# Side-chain swaps in a minibinder against a Haloarcula cupin

The surface the binder covers is a stretch of β-strands and adjoining loops on a cupin from Haloarcula, where hydrophobic patches lie among acidic side chains and exposed backbone. The binder, a 70-residue miniprotein, lays two helices across it. All structures here are computed, and every effect on binding is an estimate from those models, untested by experiment.

Target sequence: MSEPLIHRAEDIEYEPVDAADGLEKGVLVGEEQGGGNLAIRRFTLAPGGSVPKHTNEIEHEQYVLSGSYTVGIEGEEYEVEAGDSLHIPAGAVHWYRNEGNEPGAFLCAVPAGDDEIKLQK

Starting binder: SKMTPEEIRRMREAYLEMFREMRKGYVRMFKRNGITDPEYREKILRHFDKNKRAFMEAFEEMVRKRNEAS

Structure prediction before any mutation:
């Protein structure tokens, strides 16, 4: 069950994230791409898009690839731009909002594991 | 199939470069958002360094398993 060492950009399947408005997720490295014990995902947040308040059981390390947008974490708001990094603590309530006219994109690198989104009301 | 020593080295170097850029990204984010408390900055960077370590350990385990598979 060996996976290829290379996962080409044109082969990545991006899918909408049902819990969000205008967010797409692509798995760059995961179990199916030979990553077994680790995952790297790319997210794109469309202009005007948003991700509602939610939590994740595991913490996330994120790196902004392009664009600029607002991230809320535990009641504080942060502006982020390409080249910025974010730490989302496990269980922290967070959300995203792209009020600009350009897409935002970020990487998310985590050790492998269940990364269920738990929406908050 | 097995990874050659050169492939392993290049992949390790690429991940380490990614984490170096991400670490610099924290400094940029702190400046952008007026985060100046040295204790808070250190706390966030410690969490990042711990997660980087866990990720790199997972990478080394993946390499070992791949090179042991037939």
């Amino acid at each position: 069950m060996s996976e290829p060492l290379i996962h080409r950009a044109e082969d990545i399947e991006y899918e909408p994230v049902d819990a969000a408005d205008g967010l797409e997720k692509g798995v760059l490295v995961g179990e199916e791409q030979g990553g077994g014990n680790l995952a790297i995902r790319r997210f794109t947040l469309a202009p005007g898009g948003s991700v509602p308040k939610h939590t994740n059981e595991i913490e996330h390390e994120q790196y902004v690839l392009s664009g600029s947008y607002t991230v809320g974490i535990e009641g504080e708001e942060y502006e982020v731009e390409a080249g910025d990094s974010l730490h989302i603590p496990a269980g922290a309530v967070h959300w995203y909002r792209n009020e600009g006219n350009e897409p935002g994109a970020f990487l998310c690198a985590v050790p492998a594991g269940d990364d269920e989104i738990k929406l908050q009301k | 199939s097995k990874m050659t020593p050169e492939e392993i080295r290049r992949m390790r170097e690429a991940y380490l470069e990614m984490f170096r850029e991400m670490r610099k990204g924290y400094v940029r984010m702190f400046k952008r958002n007026g985060i100046t408390d040295p204790e808070y900055r250190e706390k966030i960077l410690r969490h990042f360094d711990k997660n980087k370590r866990a990720f790199m350990e997972a990478f080394e385990e993946m390499v070992r398993k791949r090179n042991e598979a037939s």

Each mutant is built on the baseline, meaning the best design so far, and compared with it. Swaps are always in the binder.

## Glu61Asn

The binder's Glu61, in helix 2, only grazes target Asn37. Taken alone, the Glu61Asn variant is predicted to bind about as tightly as the baseline, which stays.

Asn61 makes no lasting contact, and binder Asn51 loses its packing against target Glu59. Position 61 seems too peripheral for its charge or length to matter much.

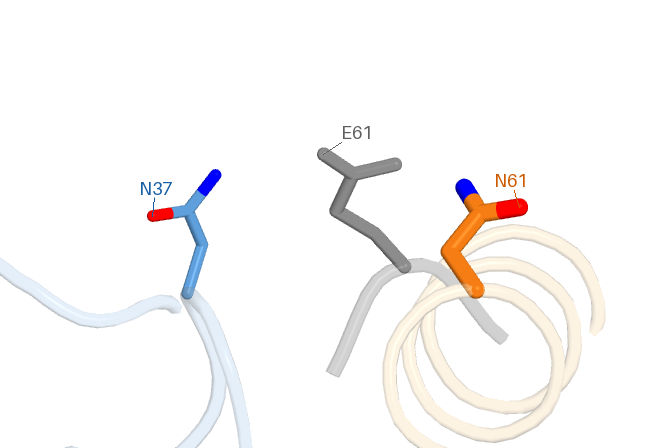
Glu61Asn beside target Asn37, with the old side chain in gray, the new one in orange and target residues in blue. The close-ups each come from a single predicted structure, whose polar contacts are dashed; the discussion ignores those that don't recur across predictions.

## Asn51Gln

Asn51, in helix 2, lies against target Glu59 and Glu61 and hydrogen-bonds to them. For Asn51Gln, the computed call is worse, and the swap is dropped.

The mutant cannot be placed reliably on the target. Glutamine keeps the amide but carries it one methylene farther out, which may spoil its fit with the glutamates.

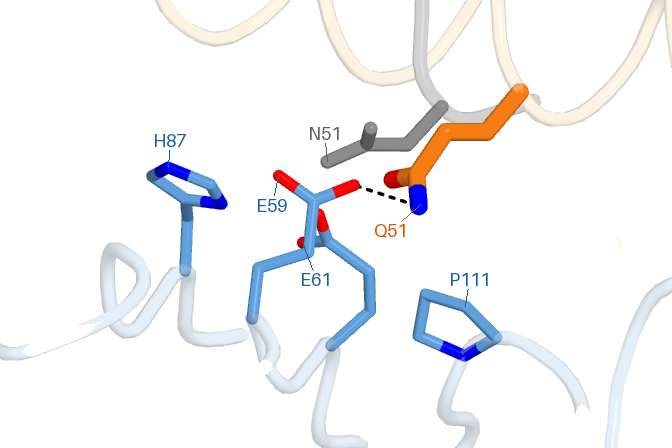
Asn51Gln with target Glu59, Glu61, His87 and Pro111.

## Tyr26His

Tyr26, in helix 1, hydrogen-bonds to target Glu61 and to the backbone of Leu86 and His87, while resting along Ser85 to His87. In mutant Tyr26His, predicted binding is greatly enhanced, and this becomes the baseline.

His26 keeps the bond to target Glu61 and the same packing but gives up the backbone bonds. Binder Met29 now reaches target Tyr78, while binder Met22 leaves Gln62. The smaller ring may let the helix settle more closely while still offering the carboxylate a donor.

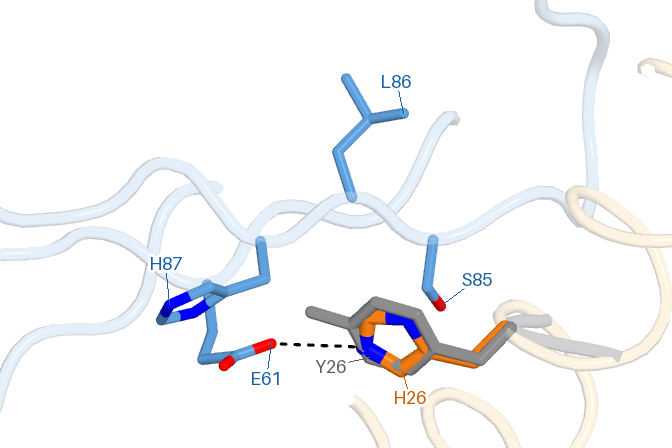
Tyr26His with target Glu61, Ser85, Leu86 and His87.

## Arg28Lys and Arg66Phe

Arg28, in helix 1, lies against target Gly83 and bonds to its backbone. Arg66, in helix 2, bonds to the backbone of target Glu3 and touches Leu5. In the model, the pair neither helps nor hurts binding and is not kept.

Lys28 only brushes target Gly83 and Asp84, and Phe66 finds no regular partner. Elsewhere, small gains and losses appear, including a new touch of binder Met62 on target Gln33. Neither arginine's backbone bond looks essential.

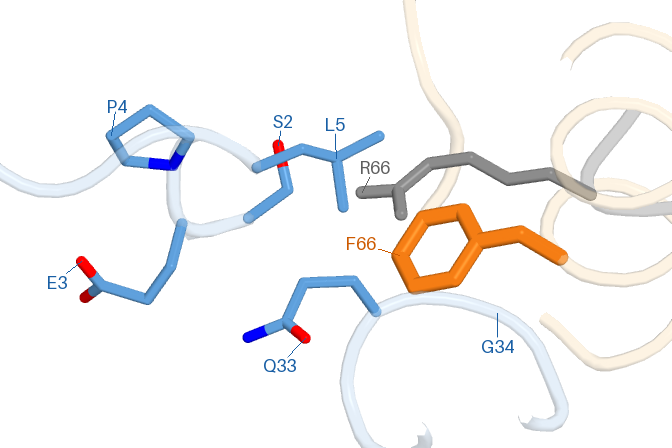
Arg66Phe with target Ser2 through Leu5, Gln33 and Gly34.

## Tyr15Phe, His47Gly and Lys65Glu

Tyr15, in helix 1, rests on target Ile40. In helix 2, His47 bonds to target Glu59 and leans on His87, while Lys65 has no consistent partner. Taken together, these swaps are expected to bind the target more tightly, and all three enter the baseline.

Phe15 covers target Val29 as well as Ile40. Gly47 lightly touches target Glu61 and His87, and Glu65 skims Asn37. Binder Met11, Phe55 and Ala58 pick up target Ile6, Ala109 and Asn37, respectively. Shedding a hydroxyl plausibly suits the nonpolar patch under position 15, but the credit cannot be divided among the swaps.

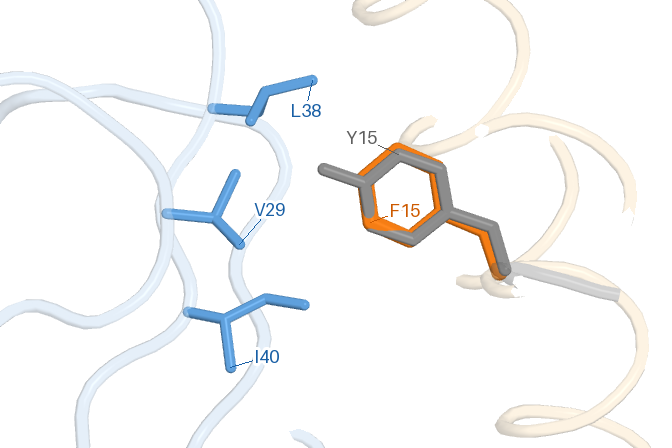
Tyr15Phe with target Val29, Leu38 and Ile40.

## Phe15Pro and Met22Phe

Phe15 covers target Val29 and Ile40. Met22, also in helix 1, sits against target Tyr63 and makes a backbone hydrogen bond with Ser85. For Phe15Pro with Met22Phe, the prediction is worse, so the baseline stands.

Phe22 keeps those contacts and adds target Glu61 and Leu107, but Pro15 loses touch with the target, and binder Met11 comes off Ile6. Proline removes the aromatic ring and the amide hydrogen a helix needs, making it the likelier cause, though Phe22 is not tested separately.

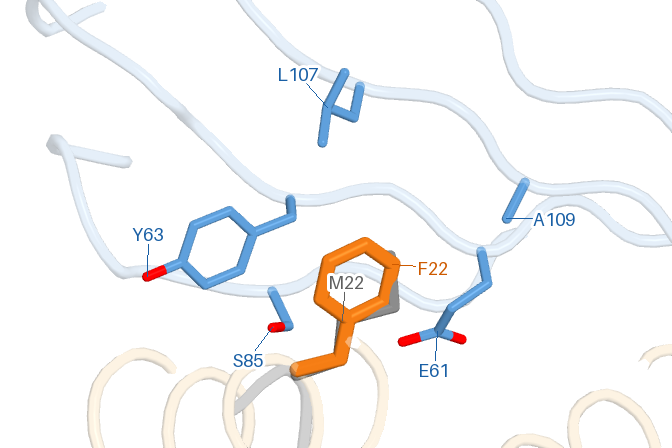
Met22Phe with target Glu61, Tyr63, Ser85, Leu107 and Ala109.

## Met29Leu and Glu61Asn

Met29, in helix 1, nestles among target Tyr78, Asp84 and Leu86, and the binder's Glu61 grazes target Asn37. In this double mutant, modelled binding is preserved, and the baseline is unchanged.

Leu29 meets the same residues as methionine, and Asn61 again has no partner. Either medium-sized hydrophobic side chain appears to serve at position 29.

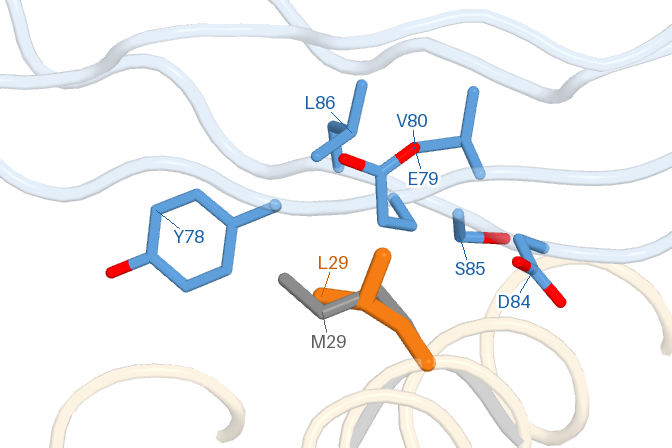
Met29Leu with target Tyr78, Glu79, Val80, Asp84, Ser85 and Leu86.

## Ser1Gly

Ser1, at the binder's loose N-terminus, makes only glancing contact with target Met1. The swap is computed to neither help nor hurt binding and is left behind.

Gly1 loses even that touch. A meeting of two chain ends probably contributes little.

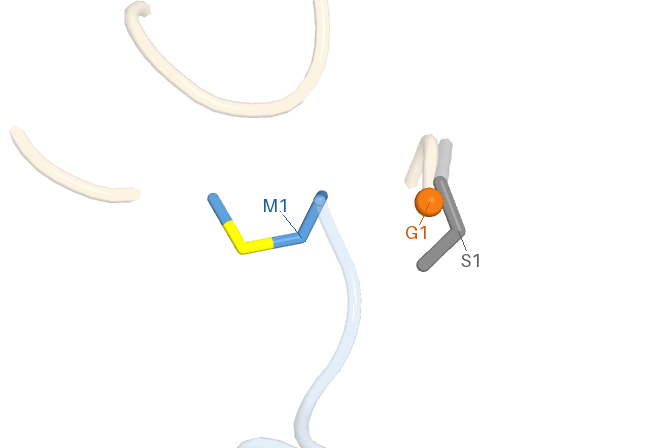
Ser1Gly beside target Met1.

## Glu21Pro, Asn33Gln and Ile35Asn

In helix 1, Glu21 brushes target Tyr63 and Ser85, while Asn33 lies on Tyr78 and bonds to the backbone of Glu79. Ile35, in the following loop, also rests on target Tyr78. As a set, these swaps are predicted to bind far less tightly than the baseline and are discarded.

No dependable binding arrangement emerges. Proline could distort the helix, glutamine could overshoot the backbone bond, and asparagine removes hydrophobic cover from target Tyr78. Any of these could be responsible.

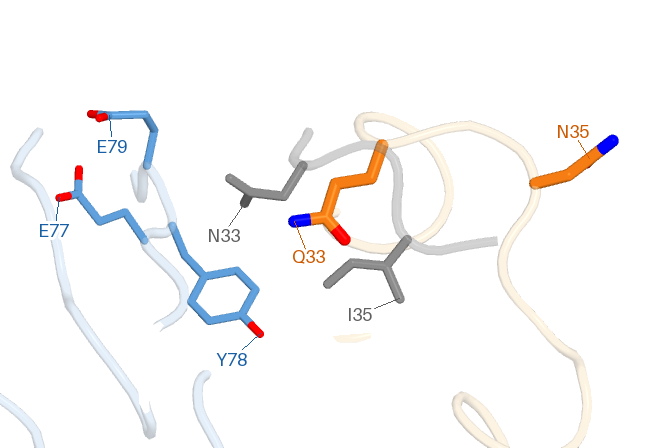
Asn33Gln and Ile35Asn, laid onto the earlier design's pose, with target Glu77, Tyr78 and Glu79.

## Phe59Trp

The binder's Phe59, in helix 2, touches target Leu38. For Phe59Trp, the computed call is no difference, so phenylalanine stays.

Trp59 reaches target Leu5 and Ile6 instead, and binder Met22 and Met62 gain contacts. However, binder Met11 loses target Leu5, and Phe55 loses Ala109 and Val110. The larger ring seems to redistribute packing without improving it.

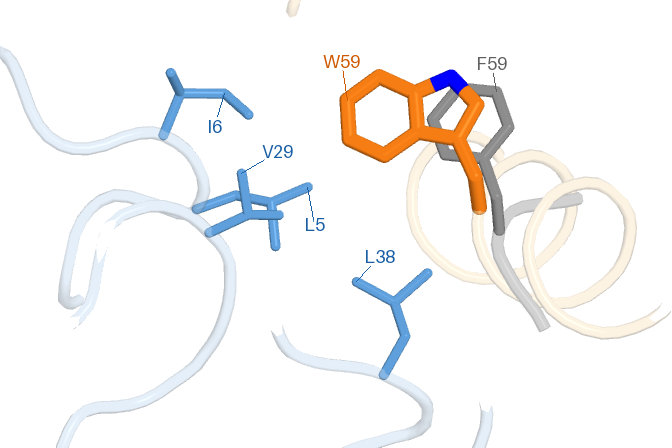
Phe59Trp with target Leu5, Ile6, Val29 and Leu38.

## Gly47Ser

Gly47 sits just within reach of target Glu61 and His87. In mutant Gly47Ser, predicted binding is preserved, and glycine remains in the baseline.

Ser47 rests against target His87, and binder Met22 gains target Glu61 and Gln62. There is apparently room for a small side chain, but the added contacts bring no clear benefit.

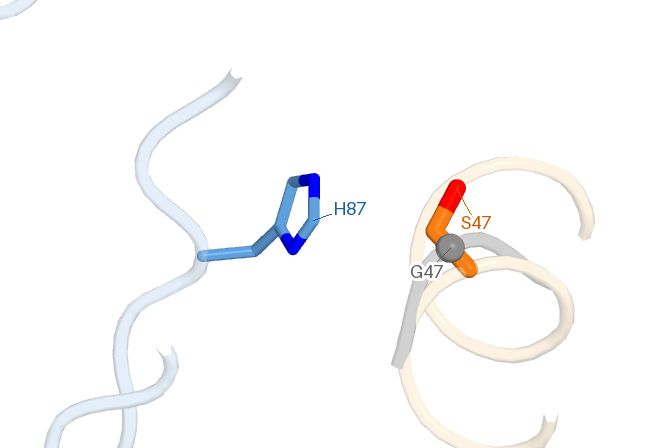
Gly47Ser beside target His87.

## Glu21Pro, Met22Arg and Glu65Asp

Glu21 brushes target Tyr63 and Ser85, Met22 lies on Tyr63 with its backbone bonded to Ser85, and Glu65 skims target Asn37. In the model, this combination hurts binding severely, and it is dropped.

The binder's position becomes uncertain. This is the second large loss involving Pro21, which fits a distortion of helix 1 near the target's strand. Forcing a charged arginine into methionine's packed site could also contribute.

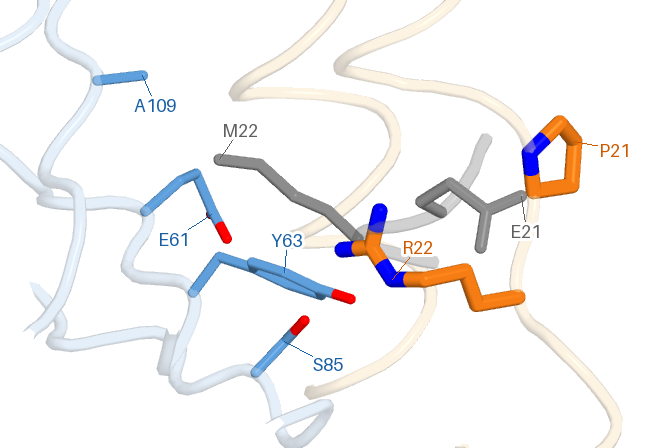
Met22Arg and Glu21Pro, laid onto the earlier design's pose, with target Glu61, Tyr63, Ser85 and Ala109.

## Met22Trp, Asn51Glu and Glu65Asp

Met22 contacts target Tyr63 and Ser85, Asn51 lies against target Glu59 and Glu61, and Glu65 is at the rim by Asn37. Taken together, these swaps are expected to bind far less tightly, and none is kept.

The model finds no convincing placement. Glu51 would set a negative charge beside two target carboxylates, and Trp22 may be too bulky. Asp65 looks milder, but its effect is never isolated.

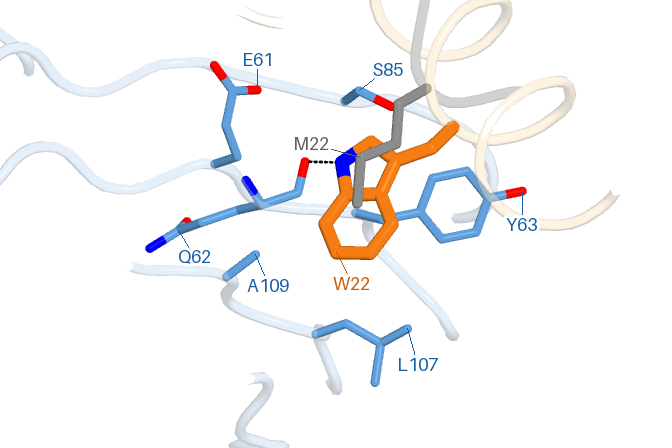
Met22Trp with target Glu61, Gln62, Tyr63, Ser85, Leu107 and Ala109.

## Met3Lys and Ile44Ser

Met3, in the N-terminal loop, rests on target Leu5, and Ile44, in helix 2, lightly touches target His87. For this pair, the prediction is worse, and the baseline holds.

Lys3 lets go of the target, while Ser44 keeps a faint touch on His87. Farther along helix 2, binder Ala58, Met62 and Arg66 lose contacts with target Pro111, Asn37 and Glu3. Lost hydrophobic cover on Leu5 may explain this, or serine may weaken the binder's own packing.

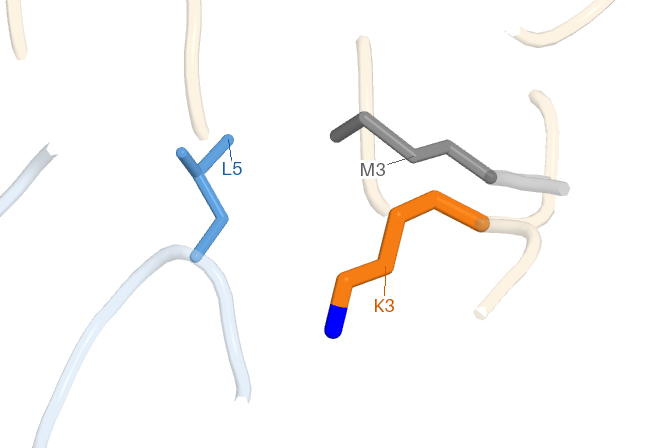
Met3Lys beside target Leu5.

## His26Phe, Asn51Ala and Phe55Leu

His26 bonds to target Glu61 and lies along Ser85 to His87, and Asn51 meets target Glu59 and Glu61. Phe55, in helix 2, spans target Leu38, Ile40, Ala109, Val110 and Pro111. In this triple mutant, modelled binding is greatly diminished, and the swaps are set aside.

Phe26 retains the packing but cannot make the hydrogen bond. Ala51 still touches the glutamates, while Leu55 no longer reaches target Leu38 or Ile40. Binder Met29 also slips off target Tyr78 and Leu86. The missing donor and the underfilled hydrophobic patch are both plausible causes.

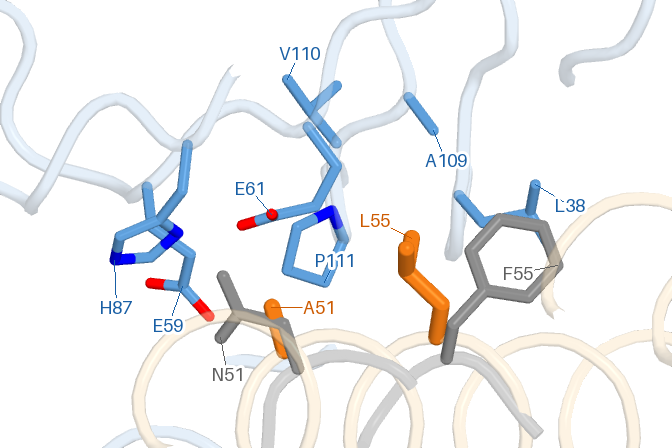
Phe55Leu and Asn51Ala with target Leu38, Glu59, Glu61, His87 and Ala109 through Pro111.

## Asp49Phe and Asn51Met

Asp49, in helix 2, has no regular target partner. Asn51 lies against target Glu59 and Glu61, without the hydrogen bonds it made at the start. The pair is computed to help binding and becomes the baseline.

Met51 keeps those contacts and extends to target Pro111, while Phe49 stays clear of the target. Binder Met22 regains target Glu61, though Ala58 leaves Pro111 and Arg66 loses its backbone bond. Methionine is about as long as glutamine, so its nonpolar tip may be what suits the proline ring and the glutamates' carbon stems. Phe49 could also help indirectly, through helix stability or by removing a negative charge near an acidic target.

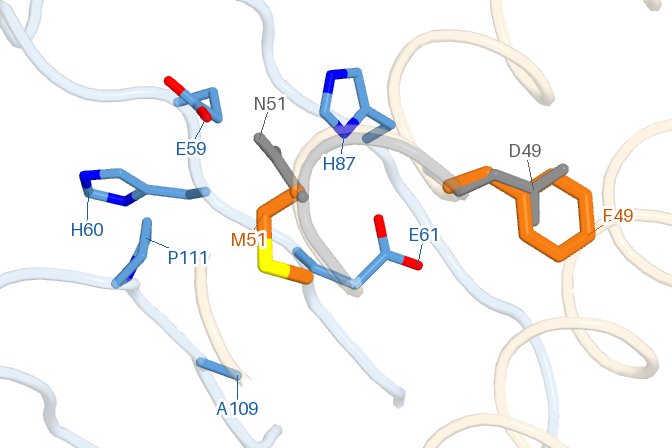
Asn51Met and Asp49Phe with target Glu59, His60, Glu61, His87, Ala109 and Pro111.

## Met18Ile, Arg28Tyr and Arg32His

In helix 1, Met18 rests on target Ile40 and Arg28 bonds to the backbone of Gly83. Arg32 lies over target Val80 and forms salt bridges with Glu81 and Asp84. As a set, these swaps are predicted to bind far less tightly and are not carried forward.

No trustworthy complex results. Histidine is shorter than arginine and mostly neutral, so it probably cannot sustain the salt bridges. Tyr28 and the β-branched Ile18 may add to the loss.

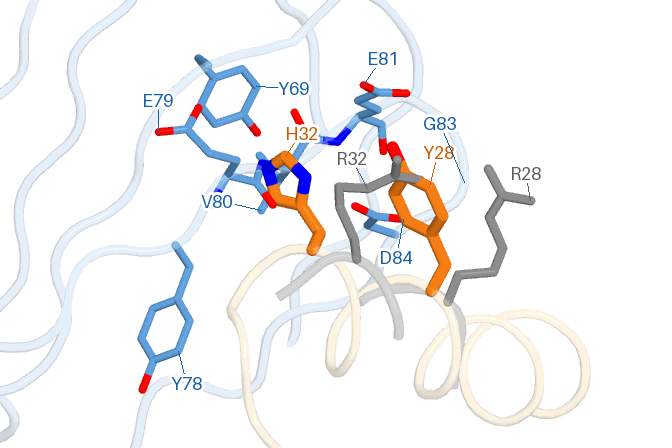
Arg32His and Arg28Tyr, laid onto the earlier design's pose, with target residues including Tyr78, Val80, Glu81, Gly83 and Asp84.

## Arg32Phe and Arg66Met

Arg32 pairs with target Glu81 and Asp84 above Val80, while Arg66 now only skims target Glu3 and Leu5. For Arg32Phe with Arg66Met, the computed call is far worse, and the baseline stays.

The binder again lacks a well-defined position. Because an earlier mutant tolerates losing Arg66, suspicion falls on position 32, where phenylalanine offers the acidic pair no countercharge.

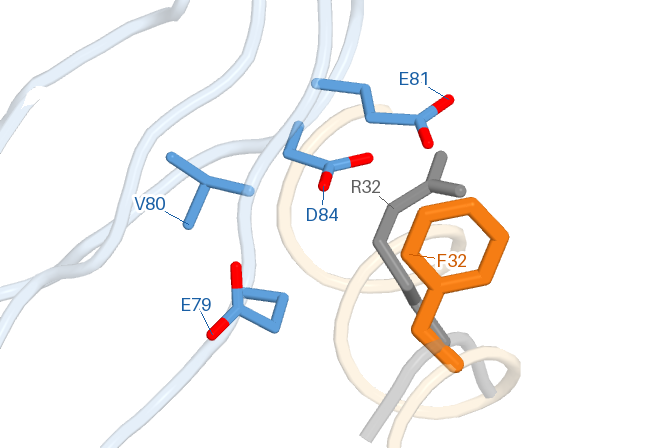
Arg32Phe, laid onto the earlier design's pose, with target Glu79, Val80, Glu81 and Asp84.

## The resulting design

The best design carries Tyr15Phe, Tyr26His, His47Gly, Asp49Phe, Asn51Met and Lys65Glu. It is predicted to bind far better than the starting binder, with a confidently modelled interface.

Final binder: SKMTPEEIRRMREAFLEMFREMRKGHVRMFKRNGITDPEYREKILRGFFKMKRAFMEAFEEMVRERNEAS

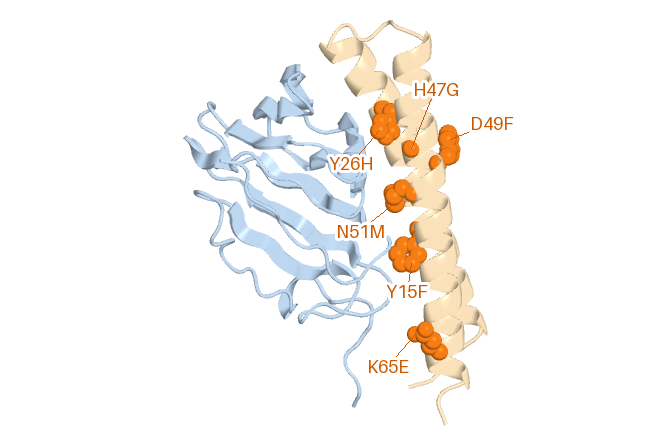
The final complex, with the target in pale blue, the binder in pale orange and side chains that differ from the start as orange spheres.

## What this target wants

The predictions favor an unbroken helix 1 along the target's Gly83 to His87 stretch, with binder Met22 and Gly25 making backbone hydrogen bonds to Ser85. Position 26 does best with histidine, a compact donor to target Glu61 and the only swap that improves predicted binding on its own. Arginine at 32 appears important for target Glu81 and Asp84. Methionine or leucine at 29 covers target Tyr78, alongside binder Asn33 and Ile35.

Elsewhere the models favor nonpolar side chains: Phe15 and Met18 over target Ile40, Met11 on Leu5 and Ile6, and Phe55 across Leu38, Ile40 and Ala109 to Pro111. Methionine appears to suit position 51, between the target's glutamates and Pro111. Binder positions 1, 47, 59, 61 and 66 tolerate some change.

The predictions argue against glutamine at 51. On the less certain evidence of combined swaps, they also disfavor proline within helix 1, an acid at 51, arginine or tryptophan at 22, a ring with no donor at 26, a smaller side chain at 55 and loss of the positive charge at 32.